# Interface mutations in a minibinder against the chaperone NapD

Target, NapD from Gammaproteobacteria: MAQEEVHISSLVVHVKPEYLEEVKAQILEMPNTEIPGESPEGKIIVVLETANQGYVTDTIDKINNLEHVLITFLVYHQIEHFDSQSEDDS

Starting minibinder, 65 residues: RRERIERAGLIVLKLMDGNLKEMQEAIRELEELIEEVRGVDEEMFRHLRGMLADFRRMYREAANN

Predicted starting complex, target first:
């Protein structure tokens, strides 16, 4: 029986400062991403919500492959188990 | 919970890019977040305490240079 889980991750994405808005737009095109803040020195905080660890890794790789992204590092990764599994007592 | 993860990221950003005043603010904000998760989310509590120790070290080094 599979339990539904959600992976919620916070990343710092460091980009070339003159391309900050361009990179923000590209990140926001990715599903389940949010940008709660950034700095003028080219750091972007990205929060992403994914179904599994592999999808977290895939998203980080995609961000790292964006033009003008210098590095990406994980601030915190949390796994949550939701009560979305219907238990009808079957 | 997502809010707390977002806050943690914003606090890190403030420490990394801030001046000494902003670094002190980031440390205070982290202390507040730690107290919010104490007894509520022990995994996050332990993680944030480790971050706090790192933040305090970074602040002391910046203030002394």
């Amino acid at each position: 029986m599979a339990q539904e889980e959600v992976h919620i991750s916070s990343l710092v994405v460091h980009v070339k400062p003159e391309y900050l808005e361009e990179v923000k737009a590209q990140i926001l095109e990715m599903p389940n991403t949010e940008i709660p803040g950034e700095s003028p020195e080219g750091k972007i905080i990205v929060v992403l919500e994914t179904a599994n660890q592999g999808y977290v890794t895939d998203t980080i790789d995609k961000i790292n492959n964006l033009e003008h992204v210098l590095i990406t590092f994980l601030v915190y990764h949390q796994i949550e188990h939701f009560d979305s599994q219907s238990e009808d007592d079957s | 919970r997502r809010e707390r993860i977002e806050r943690a990221g914003l606090i890190v950003l403030k420490l990394m890019d801030g001046n000494l005043k902003e670094m002190q603010e980031a440390i205070r904000e982290l202390e507040e977040l730690i107290e919010e998760v104490r007894g509520v989310d022990e995994e996050m509590f332990r993680h944030l305490r480790g971050m706090l120790a790192d933040f305090r070290r970074m602040y002391r080094e910046a203030a002394n240079n």

The site on NapD consists of strands carrying I8, S10, I45, V47 and the stretch from F73 to Q78, bordered by loop residues between E34 and E41. Helix 1 of the binder lies across this surface, while helix 3 and the loop before it meet the target around Y76. All structures and binding outcomes described here come from computation, and none has been measured. Each step is compared with the parent sequence, meaning the best design up to that point.

## The polar rim

The first step, R2N near the start of helix 1, is predicted to leave binding about the same. Binder R2 forms salt bridges with target E34 and E49, which a neutral asparagine cannot do. The variant has no reliable pose, so its contacts cannot explain the tolerance, and the parent sequence stays.

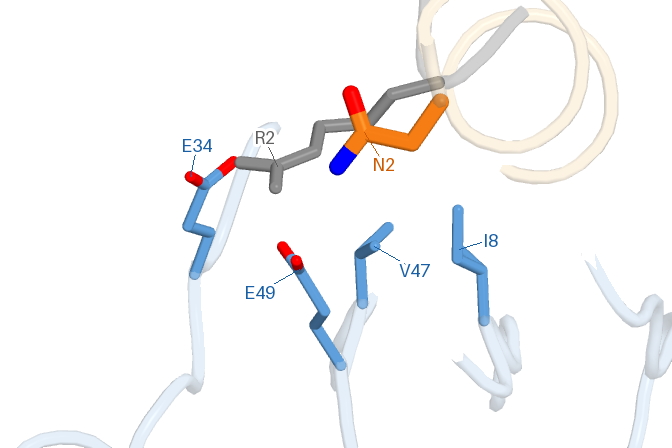
R2N beside target I8, E34, V47 and E49, with the old side chain in gray, the new one in orange and target residues in blue. Only one of the repeated predictions is pictured each time, with dashes for its possible hydrogen bonds; the text follows the consensus of the predictions, so the two can differ.

E43P, in helix 3, makes no appreciable difference to predicted binding. Glutamate and proline both only graze target Y76, which suggests a peripheral position. Binder M44 gains a backbone hydrogen bond to that tyrosine, but the mutation is not kept.

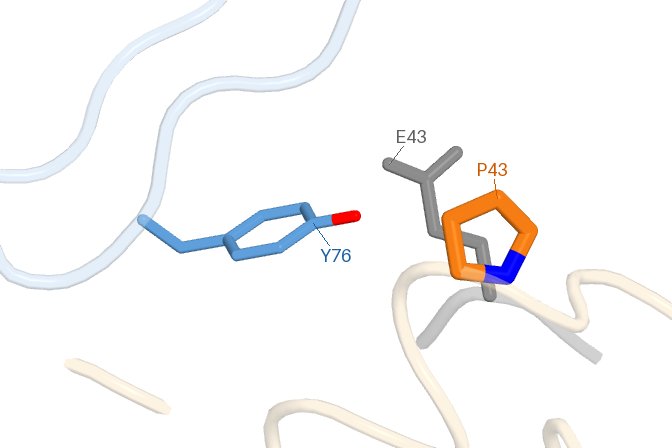
E43P next to target Y76.

Pairing R1K at the N-terminus with D41A in the loop before helix 3 leaves predicted binding essentially unchanged. In the parent sequence, R1 forms a salt bridge with target E80 and D41 hydrogen-bonds to target Q78. Lysine keeps the charge and alanine gives up the polar group, but their placement is uncertain. Neither is retained.

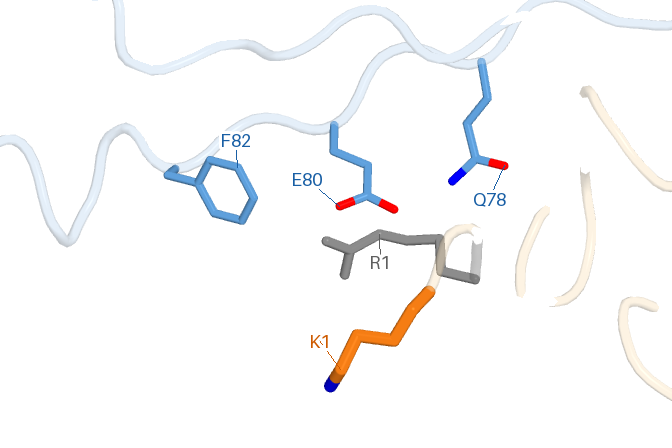
R1K with target Q78, E80 and F82.

## The face of the strands

With L13V in helix 1, binding is predicted to hold steady. Leucine lies against target E38, S39, K43 and I45. The shorter valine keeps K43 and I45 and trades the loop contacts for target V12, apparently an even exchange. Leucine stays.

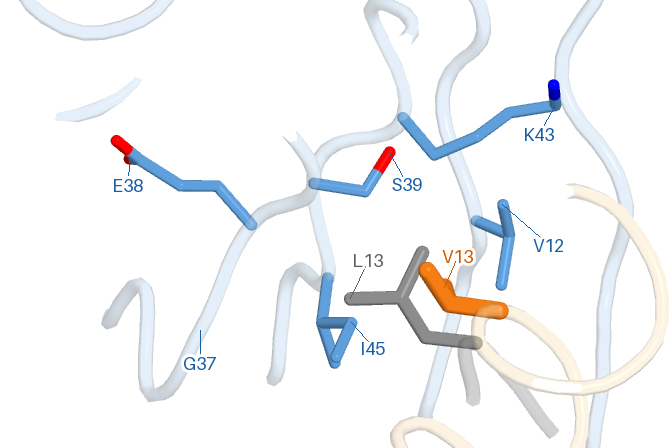
L13V among target V12, E38, S39, K43 and I45.

I5Y, also in helix 1, is predicted to impair binding and is dropped. Isoleucine sits among target I8, S10, Y76 and Q78, whereas the tyrosine variant cannot be placed with confidence. An aromatic ring may be too bulky for this space.

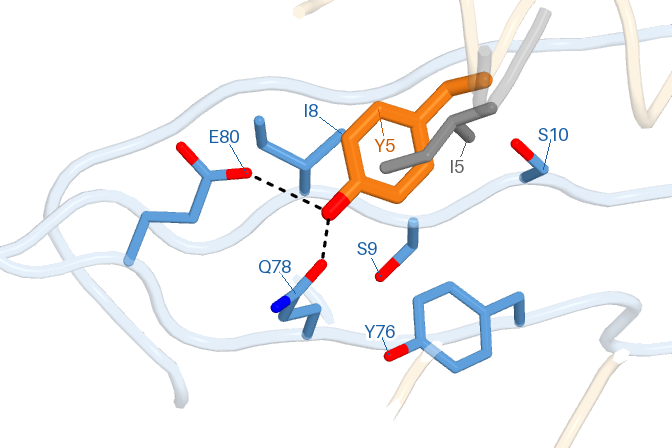
I5Y facing target I8, S10, Y76 and Q78.

At the same position, I5V is predicted to improve binding. Valine keeps target I8, S10 and Q78, exchanges Y76 for S9, and adds a backbone hydrogen bond to S10. Elsewhere, binder R2 reaches target I8 and binder M44 gains a backbone hydrogen bond to target Y76. Being one carbon smaller may let valine seat the helix closer to the strands. I5V enters the parent sequence.

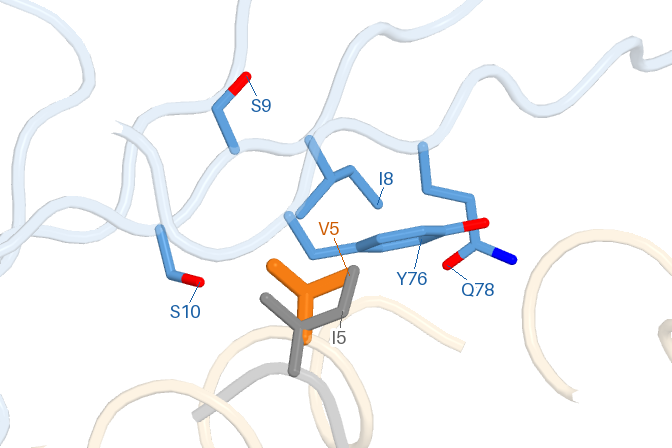
I5V with target I8, S9, S10, Y76 and Q78.

## Along the strand bearing target Y76

H47L, in helix 3, is predicted to impair binding. Histidine hydrogen-bonds to the backbone of target V75 and rests on Y76, while leucine makes no lasting contact. Binder V5 gains target Y76, but binder L10 loses target P36 and I45, and binder D41 loses its bond to target Q78. The histidine's hydrogen bond probably helps position the binder, and H47 is retained.

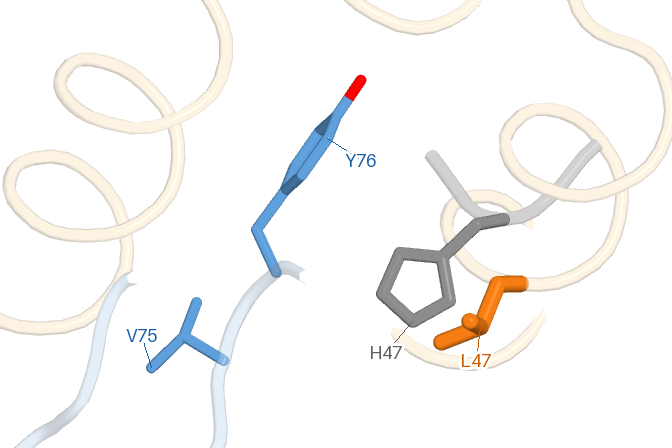
H47L beside target V75 and Y76.

The N-terminal mutation R1S is predicted to improve binding and is carried forward. In the current parent sequence, arginine only brushes target Q78 and E80, whereas serine forms backbone hydrogen bonds with both. A small residue may allow the chain end to settle against the strand.

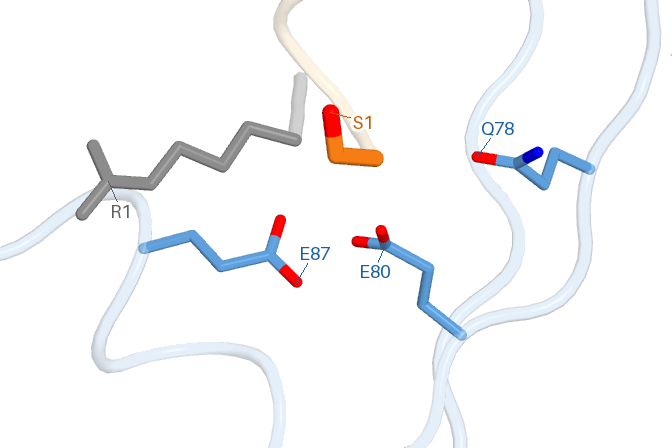
R1S with target Q78, E80 and E87.

G9H, in the middle of helix 1, is predicted to impair binding severely. Glycine lies just within reach of target S10, I45 and V75, and the histidine variant has no dependable pose. What looks like a vacancy is probably a close approach with no room for a ring. Glycine stays.

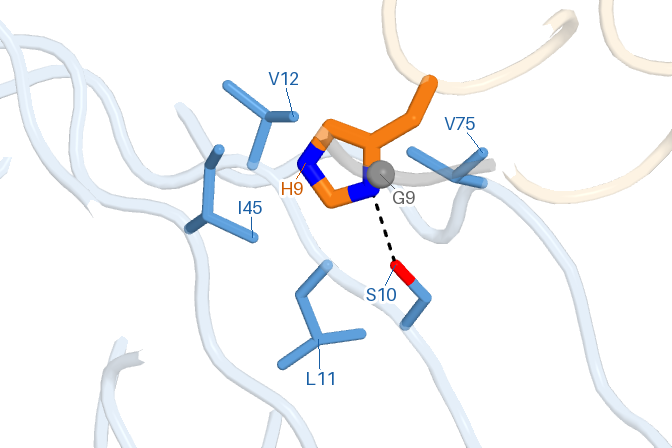
G9H facing target S10, V12, I45 and V75.

Predicted binding improves with the loop mutation D41N, which joins the parent sequence. The aspartate's hydrogen bond to target Q78 gives way to glancing contact with Y76 and H77. Binder R4, V5 and A8 now close on target Y76, while binder M44 loses its backbone bond to that residue and H47 no longer rests on it. The benefit may come from this rearrangement more than from the asparagine's own contacts.

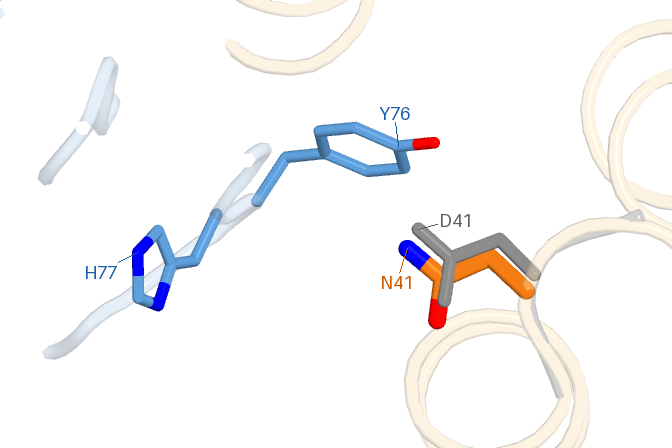
D41N near target Y76 and H77, with the old binder superimposed on the new pose.

## Target P36 and the surroundings of Y76

E6A, in helix 1, is predicted to impair binding and is set aside. Both side chains touch target P36, so the differences lie elsewhere. Binder M44 and H47 recover their contacts with target Y76, but R4 and V5 lose theirs, and binder S1 loses its backbone bond to target Q78. Alanine may be too small to hold helix 1 in position.

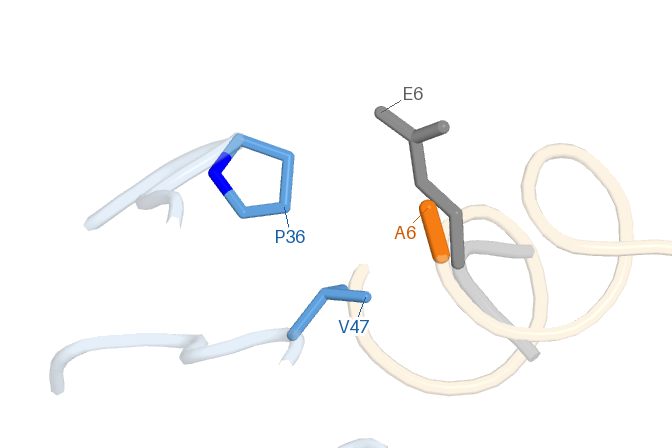
E6A beside target P36 and V47.

Together, E6I and the helix 2 mutation V37I are predicted to improve binding, and both are kept. Binder position 6 still meets target P36 and position 37 still meets target Y76, while binder N41 gains a hydrogen bond to the backbone of target H77. Extra nonpolar surface plausibly suits the proline and tyrosine rings, although neither mutation can be credited alone.

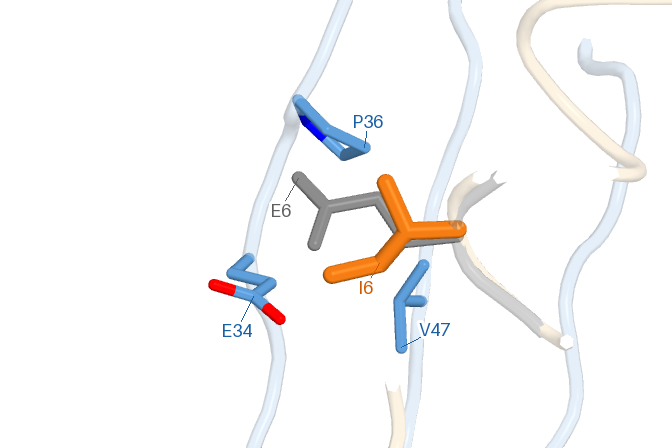
E6I with target E34, P36 and V47.

Combining V5E with H47N is predicted to impair binding greatly, so the parent sequence stands. Binder V5 is enclosed by target I8, S9, S10, V47, Y76 and Q78, and binder H47 bonds to the backbone of target L74 and V75. The variant yields no trustworthy pose. Burying a charge is likely costly, and asparagine may not reach the strand, but the two effects cannot be separated.

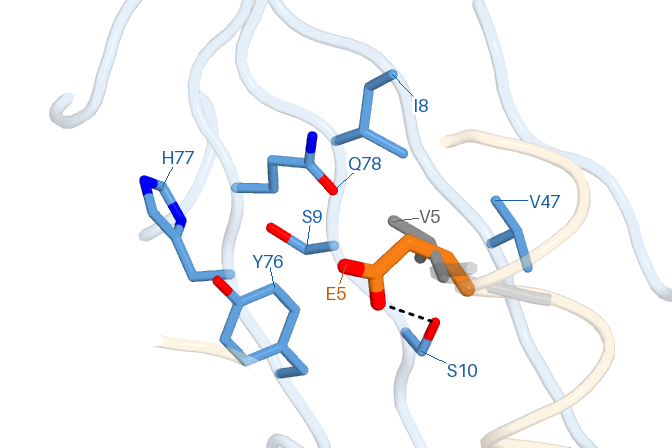
V5E among target I8, S10, V47, Y76 and Q78.

A large loss of predicted binding follows I6K with A8K, both in helix 1. Binder I6 lies against target P36 and binder A8 against target Y76, and with lysines there the complex is not reliably placed. Long, charged side chains may fit poorly at either contact or at both. The pair is discarded.

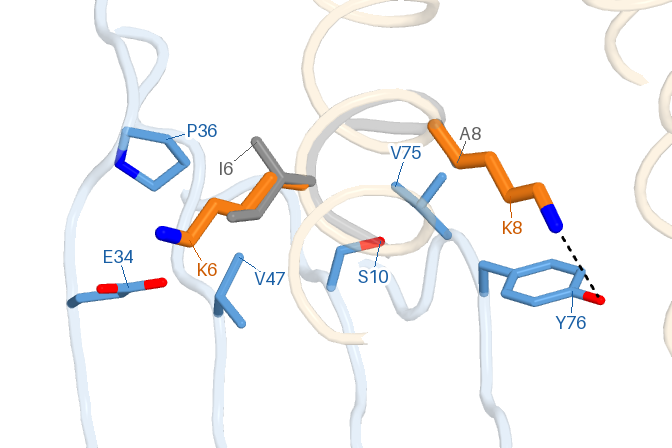
I6K and A8K with target S10, E34, P36, V47, V75 and Y76.

R4Q, in helix 1, is predicted to impair binding sharply and is not kept. Arginine lies against target Y76, whereas glutamine only skims Y76 and Q78. Binder H47 also loses its bond to the backbone of target L74, though binder R2 gains a backbone bond to target E80. Arginine's length and flat, charged tip may suit the aromatic ring.

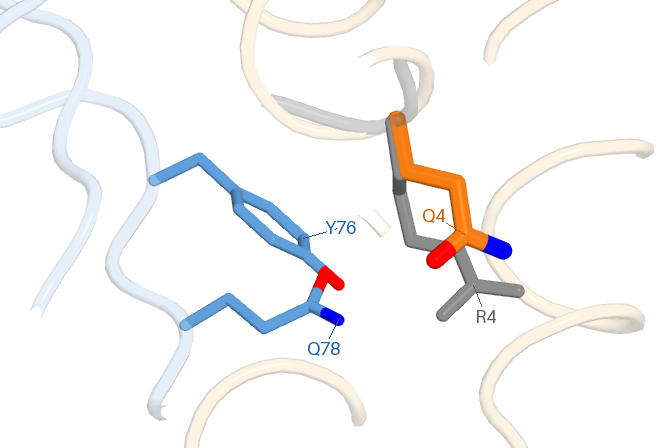
R4Q beside target Y76 and Q78.

Introducing R4L and H47I together is predicted to impair binding, and neither is adopted. Leucine makes only slight contact with target Y76 and Q78. Isoleucine cannot form the histidine's bonds to target L74 and V75 and finds no stable partner. The result agrees with the single mutations at these positions, but the share of each is unknown.

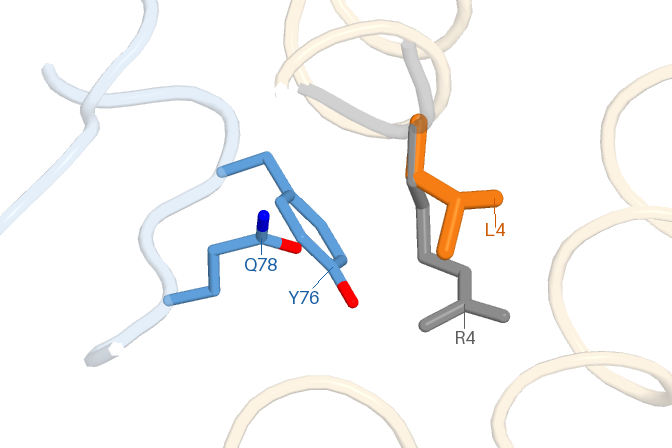
R4L beside target Y76 and Q78.

## The whole interface

The best design of the series carries R1S, I5V, E6I, V37I and D41N, and is predicted to bind far better than the starting minibinder.

Its sequence: SRERVIRAGLIVLKLMDGNLKEMQEAIRELEELIEEIRGVNEEMFRHLRGMLADFRRMYREAANN

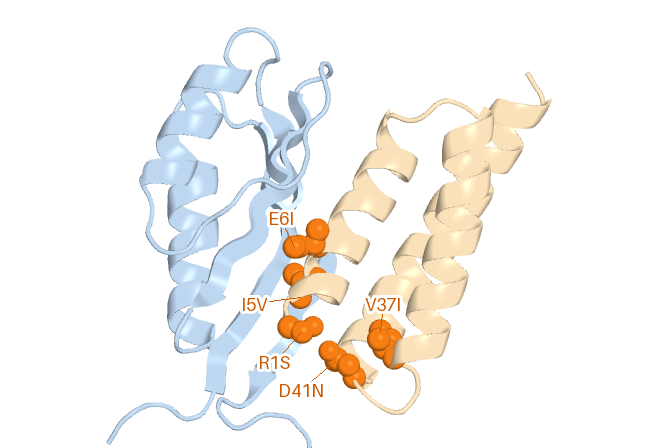
The complete final complex, with the target in pale blue, the binder in pale orange and side chains that differ from the start as orange spheres.

The predictions favor a helix 1 that fits closely against the NapD strands. This calls for a compact valine at binder position 5, glycine over histidine at 9, and serine over arginine at 1, where a backbone hydrogen bond reaches target Q78. Target Y76 is surrounded by binder R4, V5, A8, I37, M44 and L48, with arginine preferred at position 4. Polar side chains secure the backbone of the same strand: binder H47 at target L74 and V75, and binder N41 at target H77. Isoleucines at binder positions 6 and 37 are favored as a pair.

Toward the edges, binder R2 and D17 form salt bridges and binder L13 covers target I45, although predicted binding tolerates asparagine at 2 and valine at 13, and position 17 is untested. The predictions argue against rings at binder positions 5 and 9, alanine at 6, shortening R4, and an aliphatic residue in place of H47. On the weaker evidence of paired mutations, they also disfavor glutamate at 5, asparagine at 47 and lysines at 6 and 8.